Mutating a nanobody against a DivIVA domain-containing protein

The nanobody covered an alanine-rich stretch of helix and the adjoining proline- and glycine-rich loop on its target, a DivIVA domain-containing protein from Actinomyces gerencseriae. All structures were computed, and every verdict on binding is a prediction drawn from a modelled interface, not a measurement.

Target sequence: MVGPAGAPDGGLNGGPPDQPWAARTIETGMTADRASRKILKRATWKKAYNLEEIHACVQEAVAALRAWEASAAAGGPPPHGVQTSSDLLNKKFNPAKFRQEGYEQDEVDEFLDEIAEVLKAYESRSPR

Starting nanobody: EVQLVESGGGLVQAGGSLRLSCVASGIILKSYAQAWYRQPPGNERDWVATITLYSANYADSVKGRFTVSRDNAKNTLYLQMNSLEPEDTATYYCWDFYDVIWGQGTLVTVSS

Backbone model:
Amino acid sequence: MVGPAGAPDGGLNGGPPDQPWAARTIETGMTADRASRKILKRATWKKAYNLEEIHACVQEAVAALRAWEASAAAGGPPPHGVQTSSDLLNKKFNPAKFRQEGYEQDEVDEFLDEIAEVLKAYESRSPR
Amino acid sequence: EVQLVESGGGLVQAGGSLRLSCVASGIILKSYAQAWYRQPPGNERDWVATITLYSANYADSVKGRFTVSRDNAKNTLYLQMNSLEPEDTATYYCWDFYDVIWGQGTLVTVSS
């Protein structure tokens, strides 16, 4: 079932013409599916981020990617109220807790940068 | 088949409250992000609120008056609308970002 009339729409081959911002998903770079499958290295001390904070952040980032991908593909509205590229790039994480594992900082930072790059690309295509 | 069905709309006096429901079938809401949008008469659809796994976010025009929530046991999305104003008059739609489908909407009319 297609979306209701009047909503900005686009992004599929043959998608509705009234959502030009959503012409196509961005296939070059990080996708929600690839991000959801990412396995980050664990570390037990030096240069590890708190596990729970990274888990929450990644789930929100993947959800944002999925929202943009789905809206672009099916001509839904541009996502509002999801994590932005700016939010993601400015996020600060606590170190791993004493005697606990965390996610290796450089891998996390690189991974989040990849997600943010794609989010920024979507955001720049969206009206206002 | 994925389906979203809104209900709970109606006529209410300014200052009043309504609670909208969106019952989902064919998907599990708690695993995704959902939103409420509204379409005022003769106008384009506007974003109202989004709920994710870890946060809820609101348009400035409704912040502090509206609350989005989810009942995972009932697979139902809610919008609690308080201190309603005539400008809130619109057809309200729920939206799931993963399955990209609109419901049919529920009309809210706020009289002066």

Numbering runs sequentially along each chain, not by an antibody scheme. Initially, CDR2 met the target helix around Q59 and E60, CDR3 lay over target R66 to A74, and both loops joined framework aromatics in covering the target loop from G76 to G81. Each step mutated the incumbent, the best design up to that point.

Step 1, L53→H/Y54→R, replaced a leucine touching target Q59 and a tyrosine that lay against target A56, Q59 and E60, hydrogen-bonding to Q59 and, through its backbone, E60. Predicted binding was far weaker. No reliable pose emerged, so the blame could not be divided.

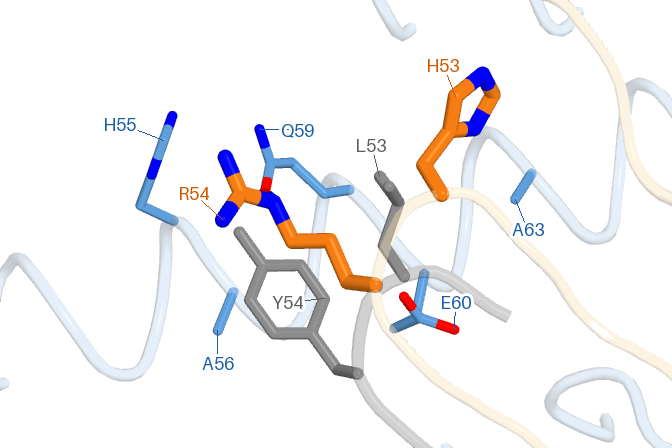
L53→H/Y54→R near target A56, Q59 and E60, with old side chains gray, new ones orange and target residues blue. Dashes in these pictures mark polar contacts in a single prediction; the text follows the consensus of the predictions, so the two can differ.

In step 2, N57→L/V100→W, the asparagine had hydrogen-bonded to the backbone of target G81, and the valine had rested on target A70 and A74. The variant came out far behind in the prediction and could not be placed confidently. Leucine's side chain cannot hydrogen-bond, and tryptophan may have crowded the helix.

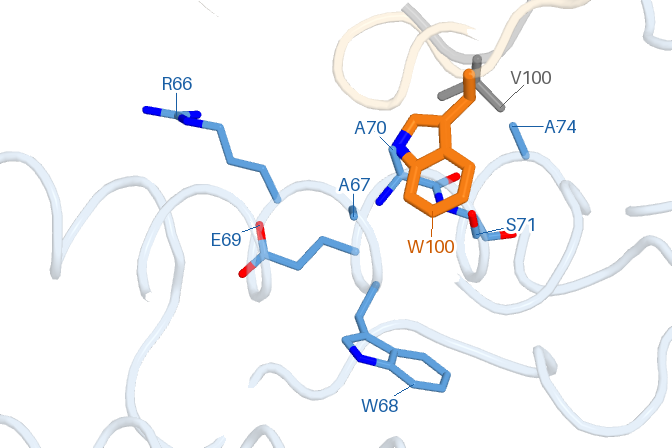
V100→W, overlaid on the earlier pose, near target A70, S71 and A74.

Step 3, Y54→R/S55→K, changed the same tyrosine and a serine that only grazed target E60. It was expected to reduce affinity sharply, and the pose became uncertain. Positive charge near that glutamate apparently could not substitute for the ring's packing.

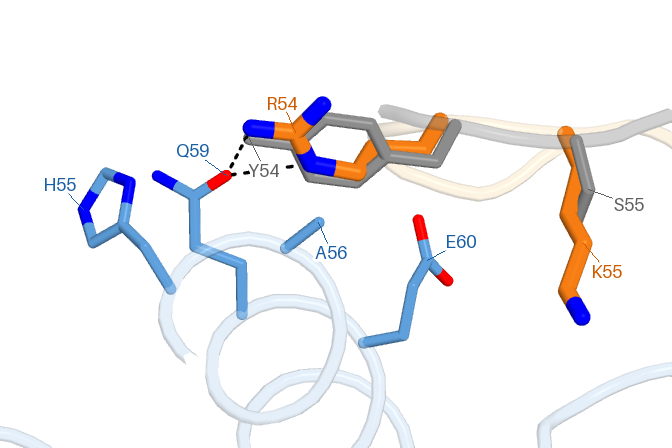
Y54→R/S55→K beside target H55, A56, Q59 and E60.

Step 4, F97→Y/V100→P, altered CDR3, where F97 touched target A67 and P79, and V100 touched target A70 and A74. The modelled interface improved, and this variant became the incumbent. Both new residues kept the same partners in a shifted pose, so contacts did not explain the gain, though proline may have stiffened the loop.

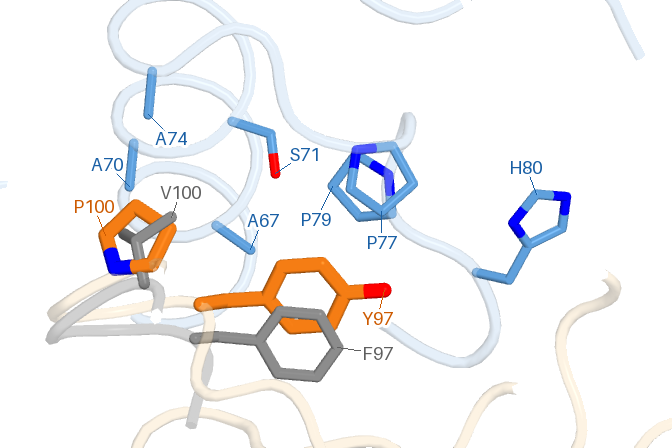
F97→Y/V100→P among target A67, A70, A74 and P79.

Step 5, T52→V/Y54→F, removed hydroxyls from residues hydrogen-bonded to target E60 and Q59. Predicted binding was weaker. The pose moved, leaving V52 against target E60 without a hydrogen bond and F54 scarcely reaching the helix. Since both substitutions largely preserved shape, lost polar contacts were the likely cause.

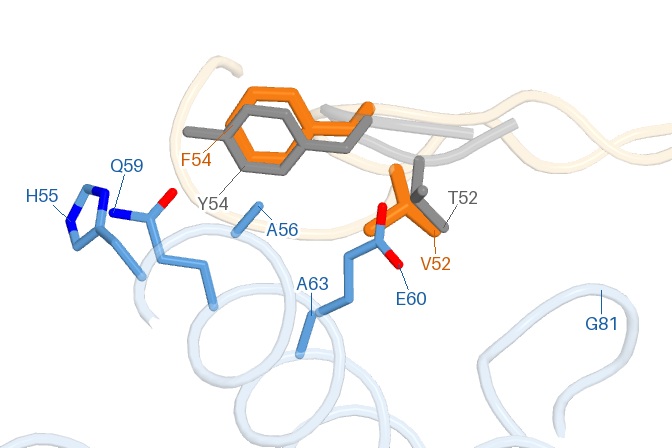
T52→V/Y54→F facing target Q59 and E60.

In step 6, T50→S/S55→P, the threonine had hydrogen-bonded to the backbone of target H80 and leaned on G81, while the serine had brushed target E60. The pair was predicted to be very harmful, and gave no dependable pose. Either losing the threonine methyl or constraining the backbone with proline might have unsettled CDR2.

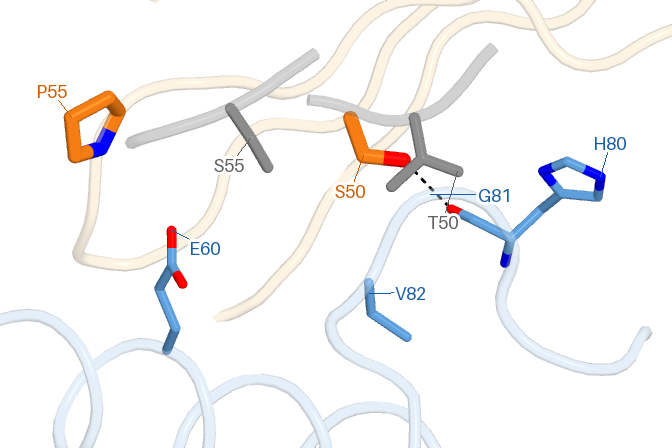
T50→S/S55→P with target E60, H80 and G81.

Step 7, Y32→E/W95→Y, exchanged a CDR1 tyrosine lying on target A63 and R66 and a CDR3 tryptophan covering target G76 and P77. It was predicted to be harmless but no better, so the incumbent stayed. In a shifted pose, E32 kept target A63 and formed a salt bridge with R66, Y95 retained only target P77, and the backbone of binder L53 hydrogen-bonded to target E60. Polar gains may have offset lost packing.

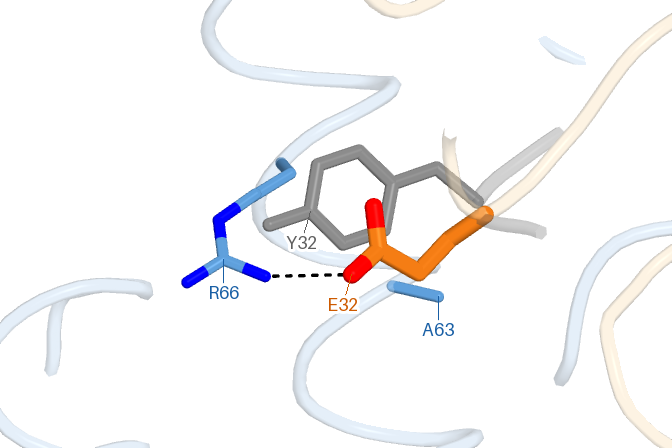
Y32→E next to target A63 and R66.

Step 8, T50→I/Y98→F, involved the threonine bonded to target H80 and a CDR3 tyrosine resting on target R66. The modelled interface deteriorated severely, with no trustworthy placement. Isoleucine cannot supply threonine's hydrogen bond, although the missing tyrosine hydroxyl could also have mattered.

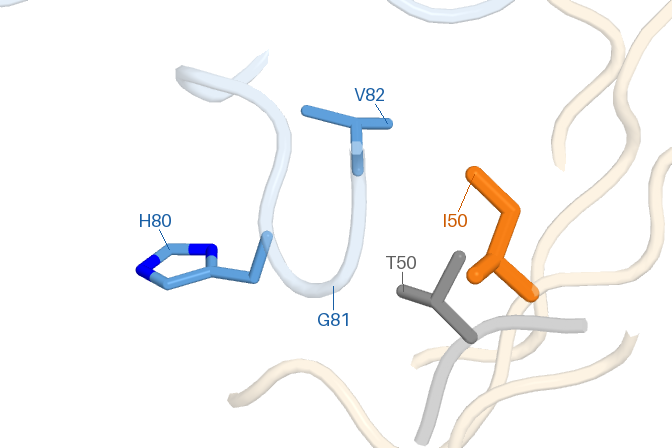
T50→I against target H80, G81 and V82.

Step 9, T50→N/Y98→I, changed those same partners of target H80 and R66. It came out well behind in the prediction, its pose unresolved. Alongside the serine and isoleucine variants, this suggested that position 50 needed threonine's shape as well as its hydroxyl, though it was never mutated alone.

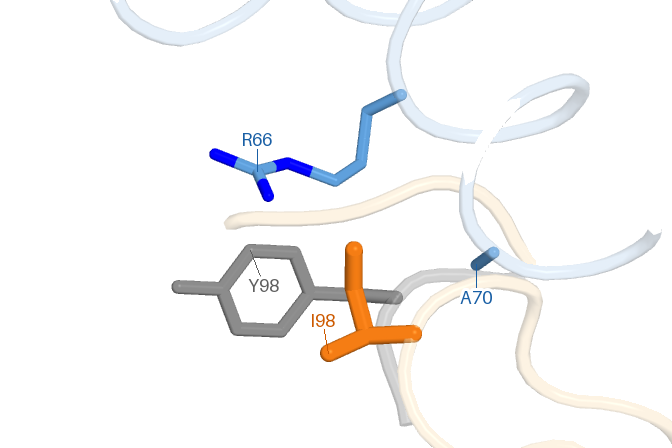
Y98→I, superimposed on the earlier pose, beside target R66 and A70.

In step 10, Y32→D/Y97→H, the first tyrosine had contacted target A63 and R66, the second target A67 and P79. Predicted binding was much weaker. The binder shifted, with H97 keeping its partners but D32 only skimming target R66. Aspartate may have been too short for the salt bridge glutamate made, and histidine may have packed less well.

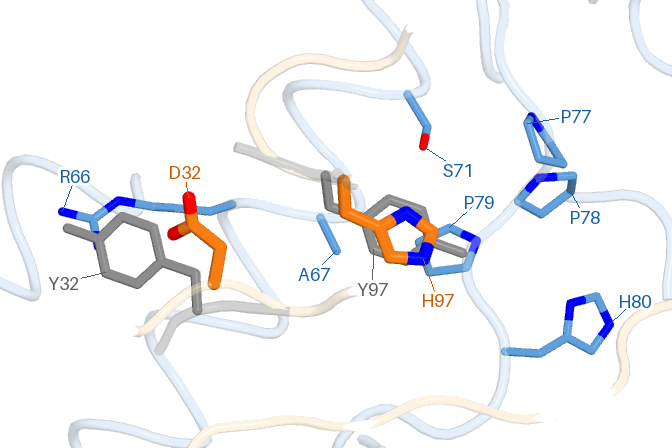
Y32→D/Y97→H near target R66, A67 and P79.

Step 11, Y54→H/Y97→N, replaced the tyrosines lying over target A56, Q59 and E60 and against target A67 and P79. This was expected to reduce affinity greatly. No convincing pose was found, perhaps because smaller, more polar side chains covered these patches poorly.

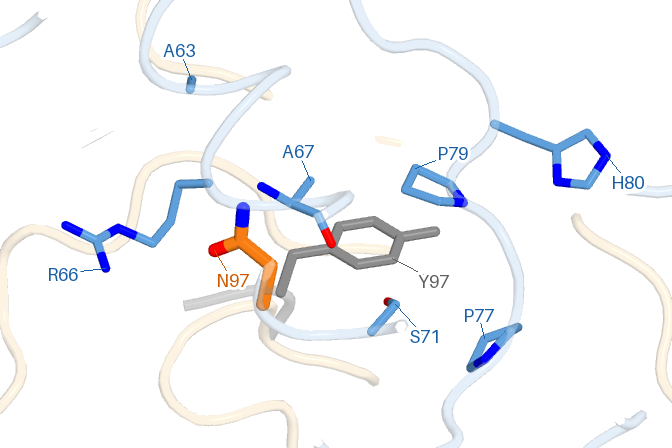
Y97→N, laid onto the earlier pose, near target A67 and P79.

Step 12, S55→R/Y97→R, substituted the serine at the edge of target E60 and the tyrosine on target A67 and P79. The variant fell far behind in the prediction and had no settled pose. A charged side chain probably suited the nonpolar alanine and proline poorly, though R55 may have contributed.

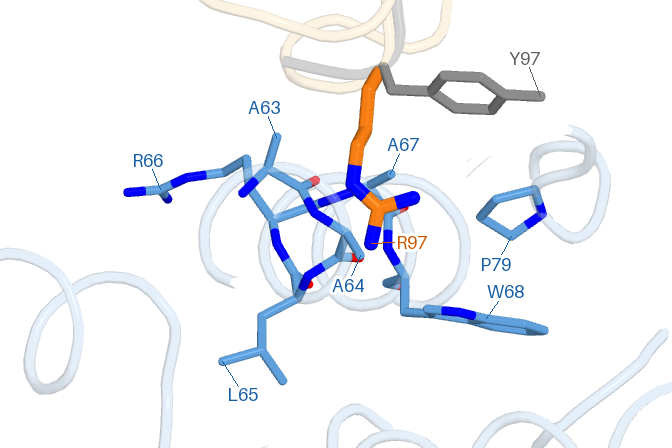
Y97→R, placed on the earlier pose, among target R66, A67 and P79.

In step 13, A33→L/L53→D, the CDR1 alanine had hardly reached target V82, while the leucine had touched target Q59. The pair was predicted to be helpful and was carried into the incumbent. In the shifted pose, L33 lay against target A63, R66 and A67, while D53 merely grazed target E60. Binder Y54 switched its hydrogen bond from target Q59 to H55, binder S55 gained one to target E60, and binder Y97 reached target A70. Leucine plausibly filled space against the helix, but neither mutation was tested separately.

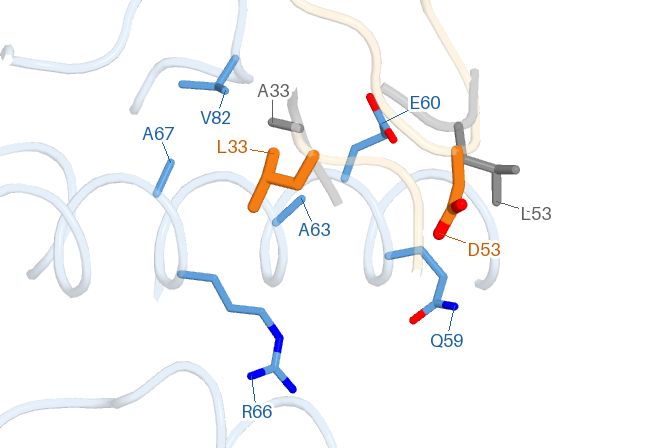
A33→L/L53→D along target Q59, E60, A63, R66 and A67.

Step 14, Y54→V/Y97→G, removed the tyrosine now bonded to target H55 and the one spanning target A67, A70 and P79. The modelled interface deteriorated drastically, leaving no credible pose. Stripping aromatic surface from both CDR2 and CDR3 probably cost too much packing.

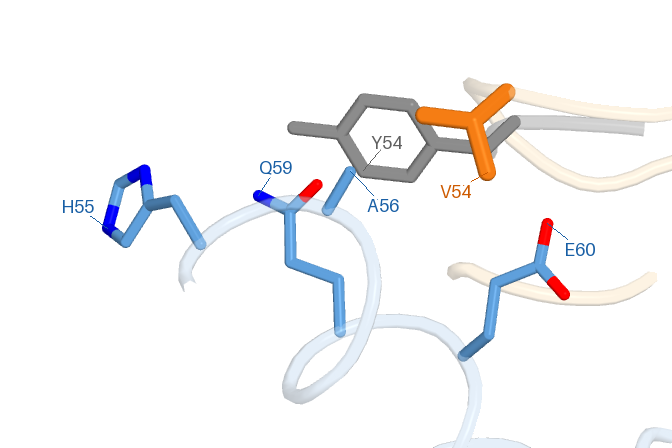
Y54→V opposite target H55, A56, Q59 and E60.

Step 15, K30→G/Y54→L, changed a CDR1 lysine with no persistent target contact and the tyrosine bonded to target H55 and E60. Predicted binding was far weaker. L54 still touched target A56, Q59 and E60, but without hydrogen bonds. As the pose moved, binder L33 lost target R66 and A67, and binder S55 lost its bond to target E60. Nonpolar packing at 54 seemed insufficient, although glycine may also have loosened CDR1.

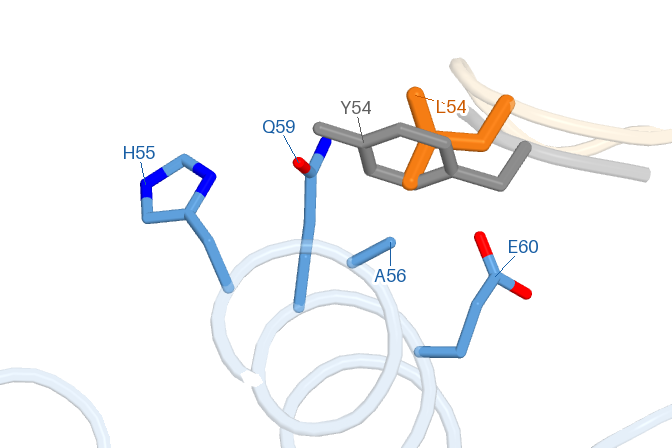
Y54→L beside target H55, A56, Q59 and E60.

Step 16, T50→V/N57→V, replaced the residues hydrogen-bonded to the backbone of target H80 and G81. It was predicted to be highly harmful, and the binder could not be positioned reliably. Valine likely left those backbone groups without polar partners.

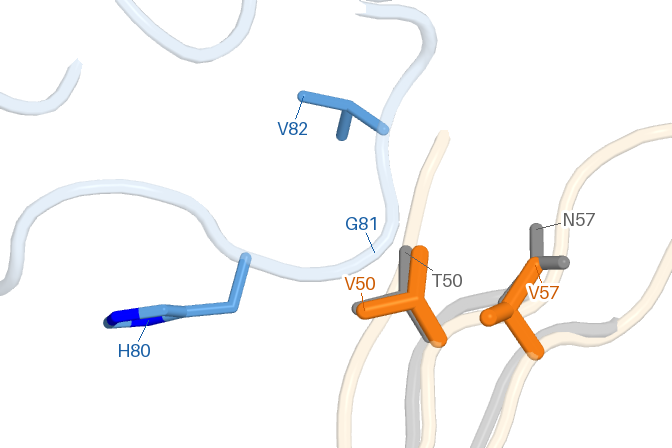
T50→V/N57→V near target H80, G81 and V82.

The best design overall carried A33→L/L53→D/F97→Y/V100→P, from steps 4 and 13. It came out far ahead of the start in the prediction, with moderate confidence in its modelled interface.

Final nanobody: EVQLVESGGGLVQAGGSLRLSCVASGIILKSYLQAWYRQPPGNERDWVATITDYSANYADSVKGRFTVSRDNAKNTLYLQMNSLEPEDTATYYCWDYYDPIWGQGTLVTVSS

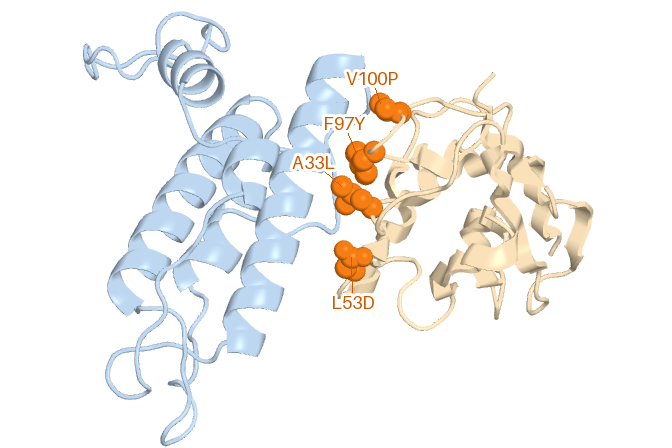
The final complex, with the target pale blue, the binder pale orange and side chains differing from the start as orange spheres.

The predictions favored a binder that combined polar anchors in CDR2 with close packing elsewhere, although paired mutations left individual contributions uncertain. The anchors were binder T50 and N57 on the backbone of target H80 and G81, binder T52 and S55 on target E60, and a tyrosine at 54 that both packed and hydrogen-bonded along the helix.

For packing, they favored leucine at 33, tyrosine at 97 and compact proline at 100 over the target's alanines, with binder Y98 on target R66. Binder aromatics Y37, W95 and W102 covered target P77, and binder W47 covered target H80 and G81. Acidic residues were accommodated as E32 or D53, and tyrosine was tolerated at 95. The predictions argued against replacing T50 or Y54, making the CDR2 anchors nonpolar, adding positive charge at 54 or 55, or putting a small or charged residue at 97.